# Tuning a nanobody against a Myxococcales protein

The target is a carboxypeptidase regulatory-like domain-containing protein from a Myxococcales bacterium.

Target sequence: MHQPLRVVRAWLIGCCVATTLAACTTPVTPILPPLTISTPDVNGDVSITGDADAEAIVFGYNEMRGTGVITTADAVGRYQLVLGADVGDDISVWQRIGTHDGPPRIVTVPGP

Starting nanobody: EVQLVESGGGLVQAGGSLRLSCVASGITLSGKPLAWYRQPPGNERDWVATILPRSTLYADSVKGRFTVSRDNAKNTLYLQMNSLEPEDTATYYCWDYKSDIWGQGTLVTVSS

Predicted structure:
Amino acid sequence: MHQPLRVVRAWLIGCCVATTLAACTTPVTPILPPLTISTPDVNGDVSITGDADAEAIVFGYNEMRGTGVITTADAVGRYQLVLGADVGDDISVWQRIGTHDGPPRIVTVPGP
Amino acid sequence: EVQLVESGGGLVQAGGSLRLSCVASGITLSGKPLAWYRQPPGNERDWVATILPRSTLYADSVKGRFTVSRDNAKNTLYLQMNSLEPEDTATYYCWDYKSDIWGQGTLVTVSS
């Protein structure tokens, strides 16, 4: 099966892949680079900071609590998420560029 | 010893459907973050989908066509693949985020 015409238009951003010839590919949102996570503060909040694509939406989701926050990375790709978590909670963190989610990183809230 | 074993791959016509299984031993899959990746012939391994305790994320190229699920009683992760395209031809791997263990893969070939 070949891709439909609407997919070709959506792929204009992603066409021009490989060494010498353009190939139409689906846009790929990359995994976030390694991030920094704090221990919980006196209010029970952790801070996650790192780099994303400029102005990407960055998600942080506490898998143990079922709660999450979002932010927008700045013009140079910096972001900070602040969310409630306990030591040992797993937090999934990923970016969305446009409508395209990338693979999550999973980090465990560190202890003191 | 932790092992992940994929199965269900094979030859299928474009537009067809296939369900892959990933059976775990040595660990319990319930509540754990797990992923499907694929490696097209001669290419690098690409992210397909991630299932988290409370959420599921998909690569844009498979969104709407593939569904990941788990069966806790069978300790098995599934990938339901519908509307298959020749570009879906790859060896499919399951991956456990916490143990960093990969399965050996199952080959899916989609013919036009």
């Amino acid at each position: 099966m070949h891709q439909p015409l609407r997919v070709v238009r959506a792929w204009l951003i992603g066409c021009c892949v490989a060494t010498t010839l353009a190939a139409c590919t689906t846009p790929v949102t990359p995994i976030l680079p390694p991030l920094t996570i704090s221990t919980p503060d006196v209010n029970g909040d952790v801070s996650i900071t790192g780099d994303a694509d400029a102005e990407a939406i960055v998600f942080g989701y506490n898998e143990m609590r079922g709660t999450g926050v979002i932010t927008t990375a700045d013009a140079v790709g910096r972001y900070q998420l602040v969310l409630g978590a306990d030591v040992g909670d797993d937090i999934s963190v990923w970016q969305r560029i446009g409508t395209h989610d990338g693979p999550p990183r999973i980090v465990t809230v560190p202890g003191p | 010893e932790v092992q992940l074993v994929e199965s269900g791959g094979g030859l299928v016509q474009a537009g067809g459907s296939l369900r892959l299984s990933c059976v775990a031993s040595g660990i319990t899959l319930s509540g754990k973050p797990l992923a499907w990746y694929r490696q097209p012939p001669g290419n690098e391994r690409d992210w397909v989908a991630t299932i988290l305790p409370r959420s599921t994320l998909y690569a844009d190229s498979v969104k709407g066509r593939f569904t990941v699920s788990r069966d806790n009683a069978k300790n098995t992760l599934y990938l339901q693949m519908n509307s298959l395209e020749p570009e879906d031809t790859a060896t499919y791997y399951c991956w456990d985020y916490k143990s960093d263990i990969w399965g050996q893969g199952t080959l899916v070939t989609v013919s036009s």

Every structure and outcome here is computed, and none is measured.

## 1. P53G/R54D/Y97E

In the binder's CDR2, P53 rests on target E63, while R54 hydrogen-bonds to E63 and lies against target Y61, R65 and G66. In CDR3, Y97 touches target I106. The mutant is predicted to be strongly affinity-reducing, so the starting design remains the current lead.

No reliable bound arrangement emerges. New carboxylates may be unwelcome on a surface bearing target E63 and D90, but no single change can be blamed.

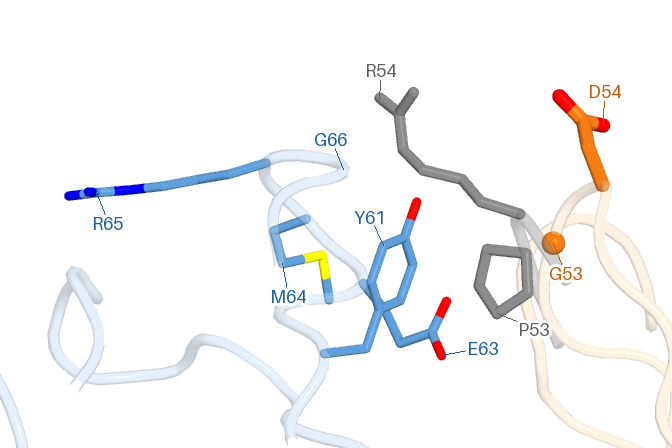
R54D and P53G overlaid on the earlier pose near target Y61, E63, R65 and G66, with old side chains gray, new ones orange and target residues blue. Dashes in these pictures mark polar contacts in a single prediction; only those that persist from model to model count as bonds in the text.

## 2. K32V

Binder K32, in CDR1, has no persistent contact with the target. Our model estimates that valine boosts binding, and K32V is carried forward.

Valine finds no lasting partner either, but the nanobody shifts and its Y97 gains a hydrogen bond to the backbone of target P104. The benefit is probably indirect, perhaps through the way CDR1 sits.

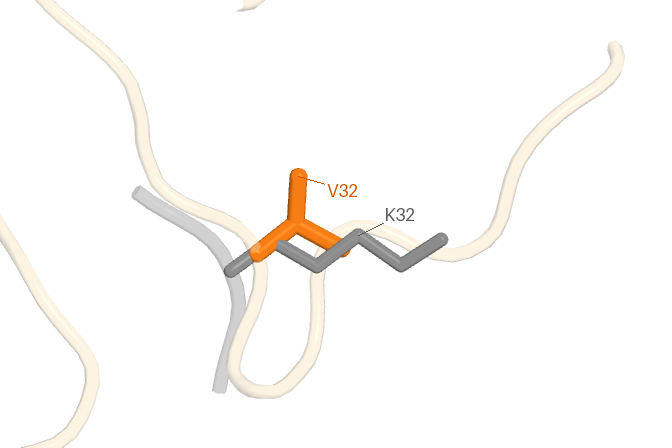
K32V, with no target residue near enough to draw.

## 3. S55F

Binder S55, in CDR2, touches target Y61 and hydrogen-bonds to target E63. Predicted binding under S55F is improved, making this the current lead.

The ring lies against target Y61 and W94. As the pose adjusts, binder D46 meets target R6, binder L52 leaves target I106, and binder R54 loses its contact with target R65 and its main-chain bond to E63. Covering the aromatic patch seems to outweigh those losses.

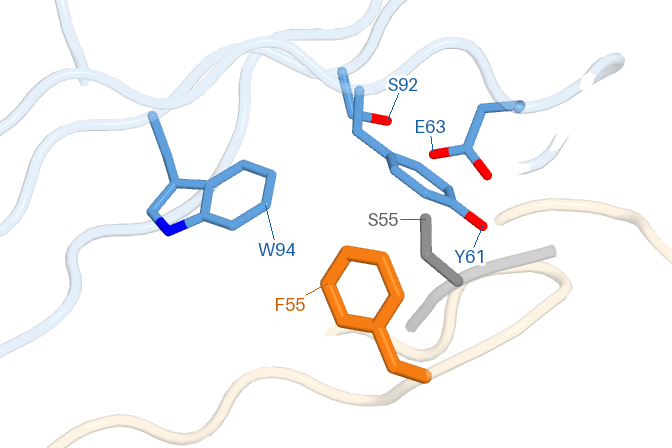
S55F beside target Y61, E63, S92 and W94.

## 4. L57Y

Binder L57, also in CDR2, sits against target W94, D101 and P104. The prediction marks tyrosine as sharply affinity-reducing, and leucine stays.

The mutant cannot be placed on the target with confidence. A longer, more rigid side chain with a polar tip probably does not fit the space leucine fills.

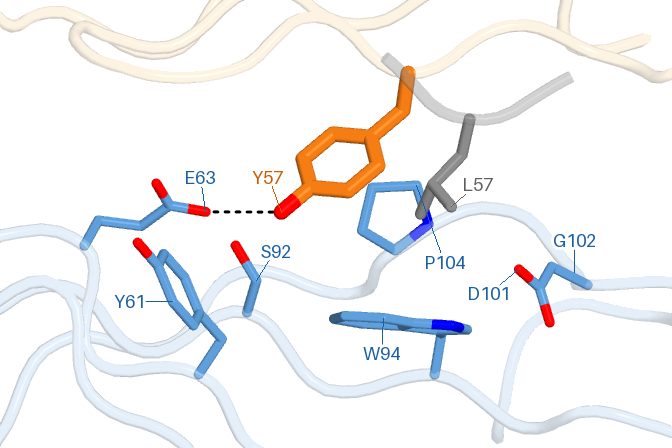
L57Y among target residues including W94, D101, G102 and P104.

## 5. L52F/P53L

These CDR2 neighbours both lean on target E63. Our model estimates that the pair of changes greatly diminishes binding, and neither is kept.

There is no dependable complex to inspect. Enlarging adjacent residues could crowd the loop against the target, though this mutant cannot tell us which change is responsible.

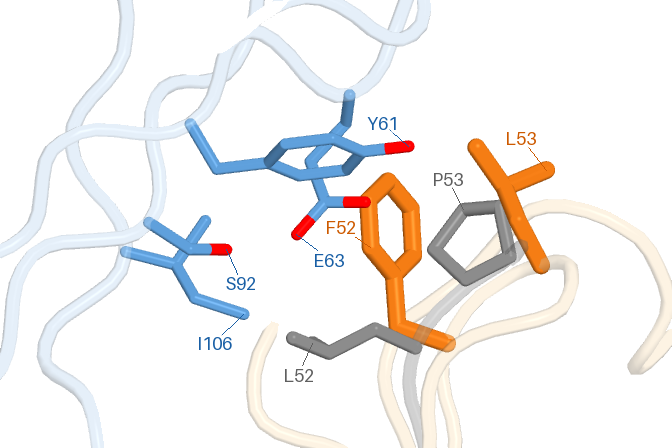
L52F and P53L overlaid on the earlier pose, with target Y61, E63, S92 and I106.

## 6. P53G/R54S/F55I

In the current lead, P53 touches target E63, R54 hydrogen-bonds to target Y61 and reaches G66, and F55 covers target Y61 and W94. Modelled binding is impaired, so the mutant is dropped.

Binder I55 retains both aromatic partners, but G53 and S54 only graze the target. In the shifted pose, binder L52 gains target Y61, S92 and W94, while binder D46 loses target R6. The smaller side chains may leave the loop too flexible and loosely packed.

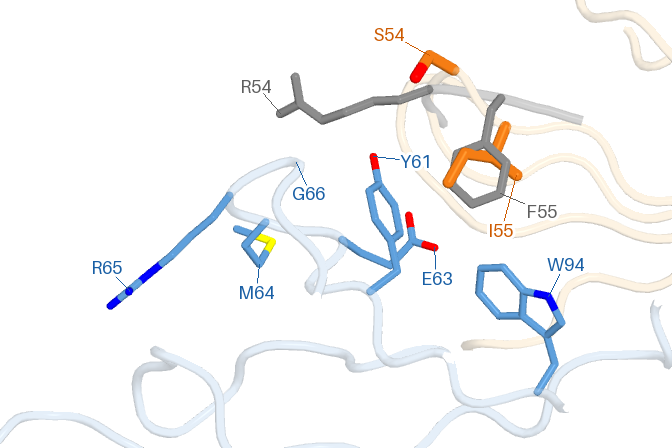
R54S and F55I near target Y61, E63, G66 and W94.

## 7. L52F/R54Y/F55G

Binder L52 contacts target E63, binder R54 engages target Y61 and G66, and binder F55 covers the aromatic patch. This combination is computed to be severely affinity-reducing, and the current lead stands.

No convincing pose is found. Glycine removes a useful ring, and L52F has now appeared in two poor mutants. Both are suspects, as is the loss of arginine.

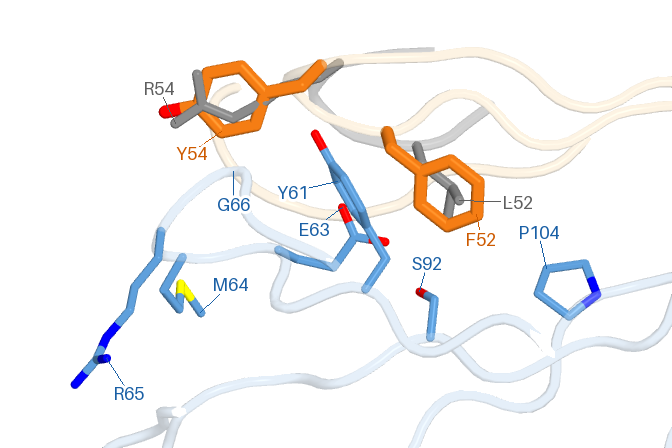
R54Y and L52F near target Y61, E63, G66, S92 and P104.

## 8. L52I/Y58P

Binder L52 rests on target E63, while Y58, further along CDR2, only brushes target D101. Our model estimates much weaker binding, and both changes are discarded.

The nanobody moves: its I52 touches target Y61 and E63, its P58 has no stable partner, and its D46 leaves target R6. These contacts hardly explain so large a drop. Proline may disturb the strand, or branched isoleucine may strain the loop.

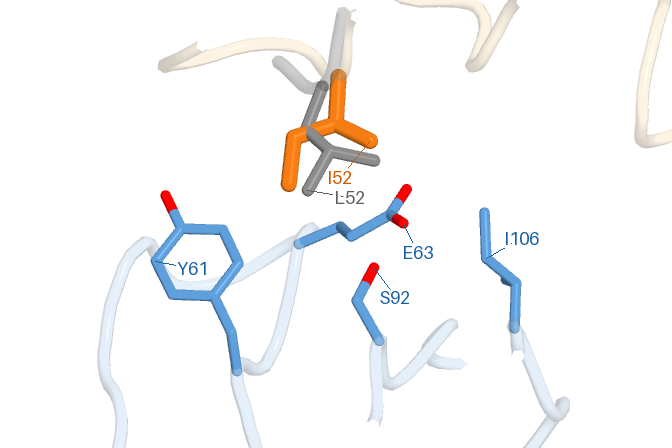
L52I beside target Y61, E63, S92 and I106.

## 9. P53A/D100E

Binder P53 lies against target E63, and D100 in CDR3 skims target H2. Binding is predicted to improve, and both changes enter the current lead.

Binder A53 now hydrogen-bonds to target E63 through its main chain, whereas binder E100 holds no regular contact. The pose shifts, bringing binder L52 onto target S92 and taking binder D46 off target R6. Alanine has the backbone NH that proline lacks, a plausible source of the gain, although the two changes are not separated here.

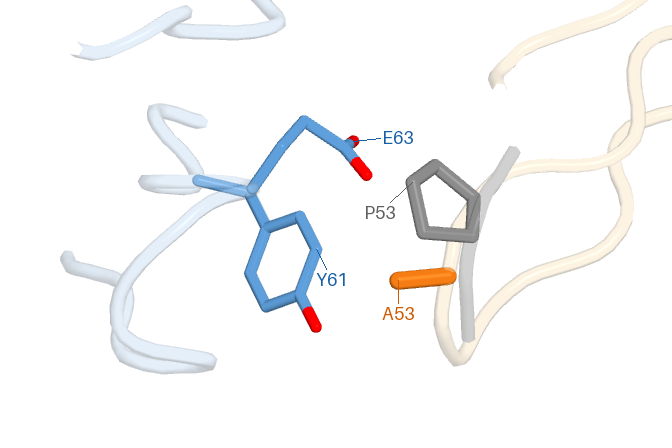
P53A beside target Y61 and E63.

## 10. L57Y

In the updated lead, L57 still contacts target W94, D101 and P104. Tyrosine is again predicted to be strongly affinity-reducing and is not adopted.

Once more the complex is poorly defined. The same result in two backgrounds suggests a local problem of fit.

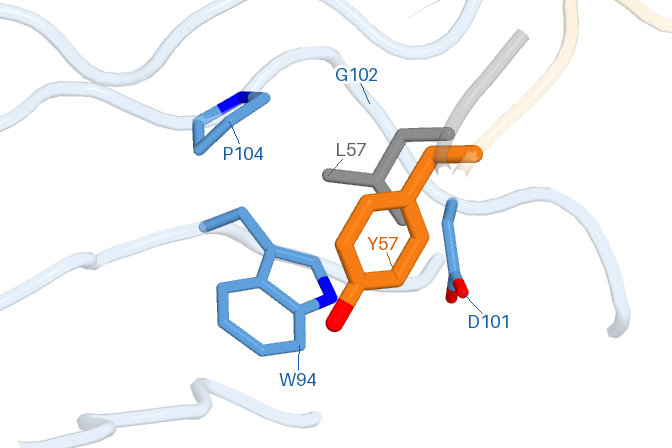
L57Y with target W94, D101, G102 and P104.

## 11. L52E

Binder L52 now nestles against target E63, S92 and W94. Our model estimates that glutamate drastically diminishes binding, so leucine is retained.

No trustworthy pose remains. The likely cost is partly burying a negative charge beside target E63 while giving up hydrophobic packing.

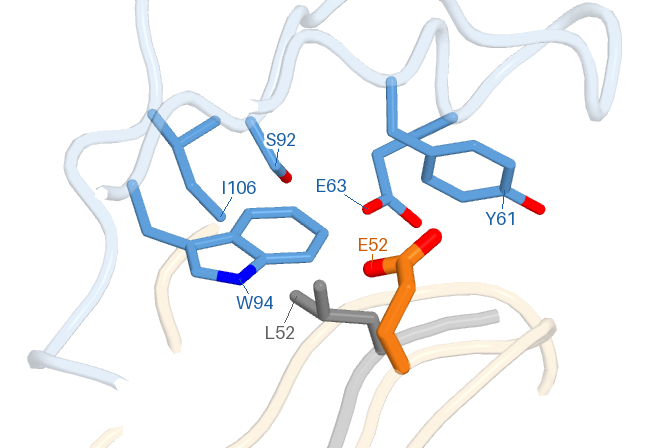
L52E overlaid on the earlier pose, near target Y61, E63, S92 and W94.

## 12. P33Q

Binder P33, in CDR1, touches target E63 and I106. Computed binding under P33Q is improved, and this mutant becomes the current lead.

With some movement of the nanobody, glutamine keeps both contacts and adds a hydrogen bond to target E63. Its neutral amide can donate to a carboxylate, which probably explains the advantage.

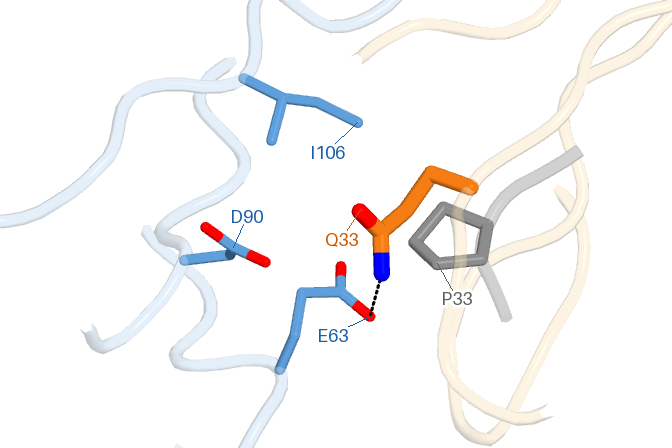
P33Q with target E63, D90 and I106.

## 13. S30N

Binder S30, in CDR1, makes no sustained target contact. The change is predicted to be essentially affinity-neutral, and serine stays.

Asparagine does not engage the target either, as one might expect of a position outside the interface.

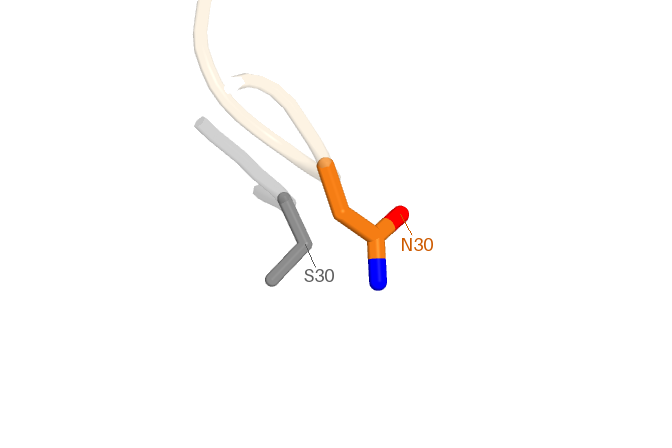
S30N, with no target residue within drawing range.

## 14. F55M

Binder F55 lies across target Y61 and W94. Our model estimates that methionine leaves binding about the same, so the current lead keeps phenylalanine.

Methionine reaches the same partners. The patch appears to need a sizeable hydrophobic side chain, which does not have to be aromatic.

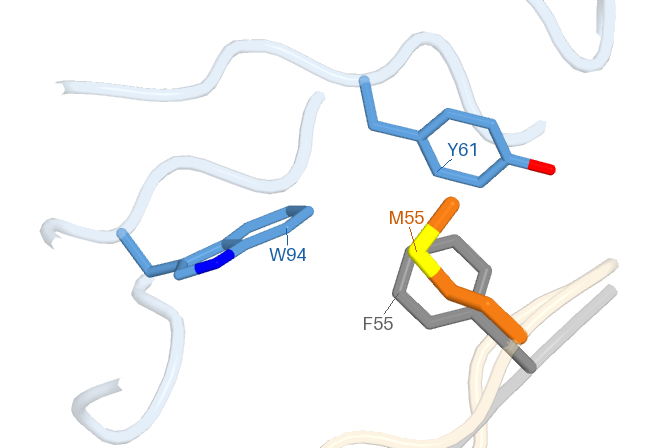
F55M against target Y61 and W94.

## 15. A53P

This change restores the original proline where binder A53 makes its main-chain bond to target E63. Predicted binding is badly impaired, and alanine remains.

Proline loses that bond and scarcely reaches E63. Binder L52 leaves target S92 and W94, and binder K63 loses its bond to the backbone of target T99, although binder Q33 gains one to target D90. This isolates position 53 and supports the idea that its backbone NH matters.

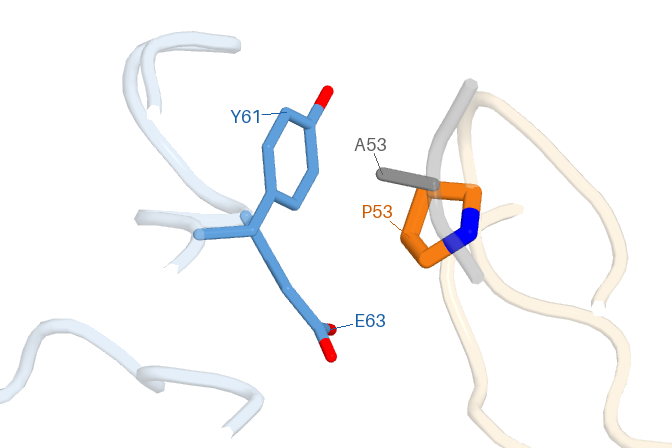
A53P beside target Y61 and E63.

## 16. L52N/R54E/W95H

Binder L52 contacts target E63, S92 and W94, and binder R54 lies on target Y61 and G66. In CDR3, W95 just grazes target M1. The mutant is computed to be heavily affinity-reducing and is set aside.

In the altered pose, binder N52 hydrogen-bonds to target E63 but loses its other partners, binder E54 keeps only target Y61, and binder H95 has no lasting contact. Binder Q33 trades its bond to E63 for one to target S92, and binder A53 loses its main-chain bond. Lost packing and added negative charge may both contribute.

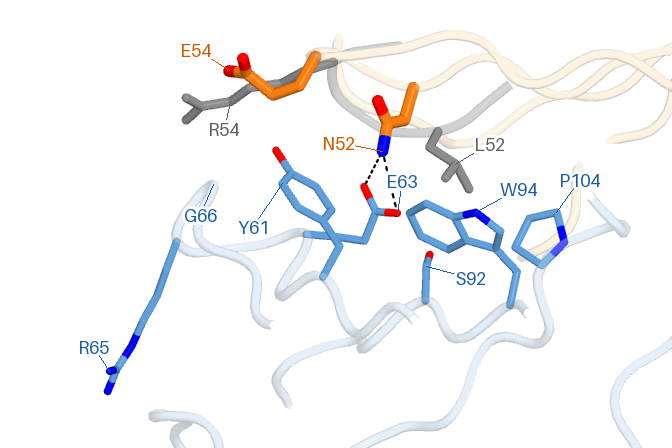
L52N and R54E near target Y61, E63, G66, S92 and W94.

## 17. A53V

Binder A53 holds target E63 through its backbone. Our model estimates no appreciable change in binding with valine, and the current lead is unchanged.

Valine preserves the bond and adds packing against E63, while binder L52 loses target W94. These effects may roughly cancel.

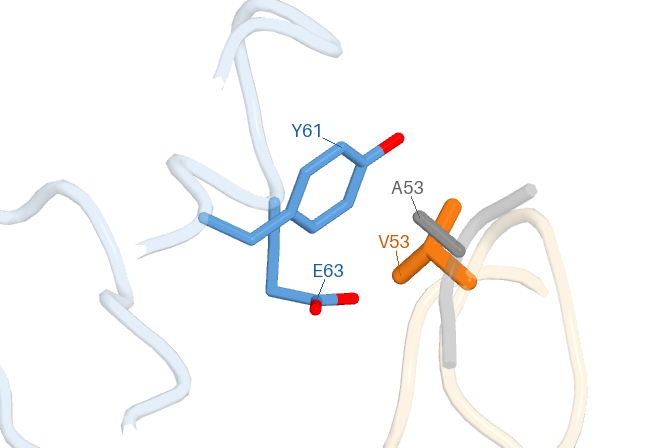
A53V beside target Y61 and E63.

## 18. T50V/A53L/W95I

Binder T50, in CDR2, touches target P104, binder A53 bonds to target E63, and binder W95 brushes target M1. Predicted binding is improved, and all three changes are kept.

Binder V50 stays on target P104, and binder I95 has no consistent contact. Binder L53 keeps the main-chain bond while packing against target E63 and M64. As the pose shifts, binder Q33 gains a hydrogen bond to target D90, and binder R54 bonds to the backbone of target E63 and M64. Binder L52 loses target W94, and binder K63 loses target T99. Valine may suit the nonpolar proline ring, and leucine may seat the loop better, but the credit cannot be divided.

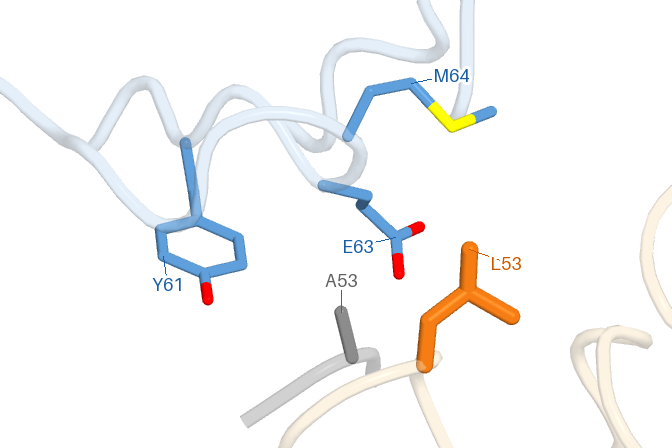
A53L with target Y61, E63 and M64.

## The final design

The last mutant is the best overall, with a confidently modelled interface and far better predicted binding than the start. It carries K32V/P33Q/T50V/P53L/S55F/W95I/D100E.

Final sequence: EVQLVESGGGLVQAGGSLRLSCVASGITLSGVQLAWYRQPPGNERDWVAVILLRFTLYADSVKGRFTVSRDNAKNTLYLQMNSLEPEDTATYYCIDYKSEIWGQGTLVTVSS

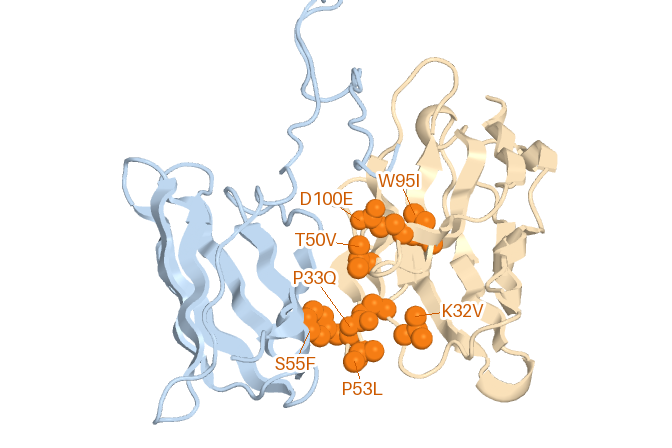
The whole final complex, with the target pale blue, the binder pale orange and side chains that differ from the start as orange spheres.

## What this target wants

The predictions favor a binder that offers hydrogen bonds to target E63 and covers the neighbouring Y61, W94 and P104 with nonpolar side chains. On the binder, that means glutamine at 33, bridging target E63 and D90, and a residue with a free backbone NH at 53, such as alanine, valine or leucine. Position 55 suits a large hydrophobe, either phenylalanine or methionine, and leucine is the best residue tried at 52 and 57. Arginine at 54 looks worth keeping, although it is only ever replaced alongside other changes. Valine at 32 appears to help indirectly.

Other binder residues complete the modelled interface without being tested individually. W47 lies along target D101 to P103, V50 and Y97 meet target P104, and D60 bonds to target H100. Binder K63 and K98 form salt bridges with target D101 and D90, respectively.

The predictions argue most clearly against proline at binder position 53, glutamate at 52 and tyrosine at 57. They also disfavor combinations that trim the CDR2 tip to small side chains or bring more negative charge near target E63.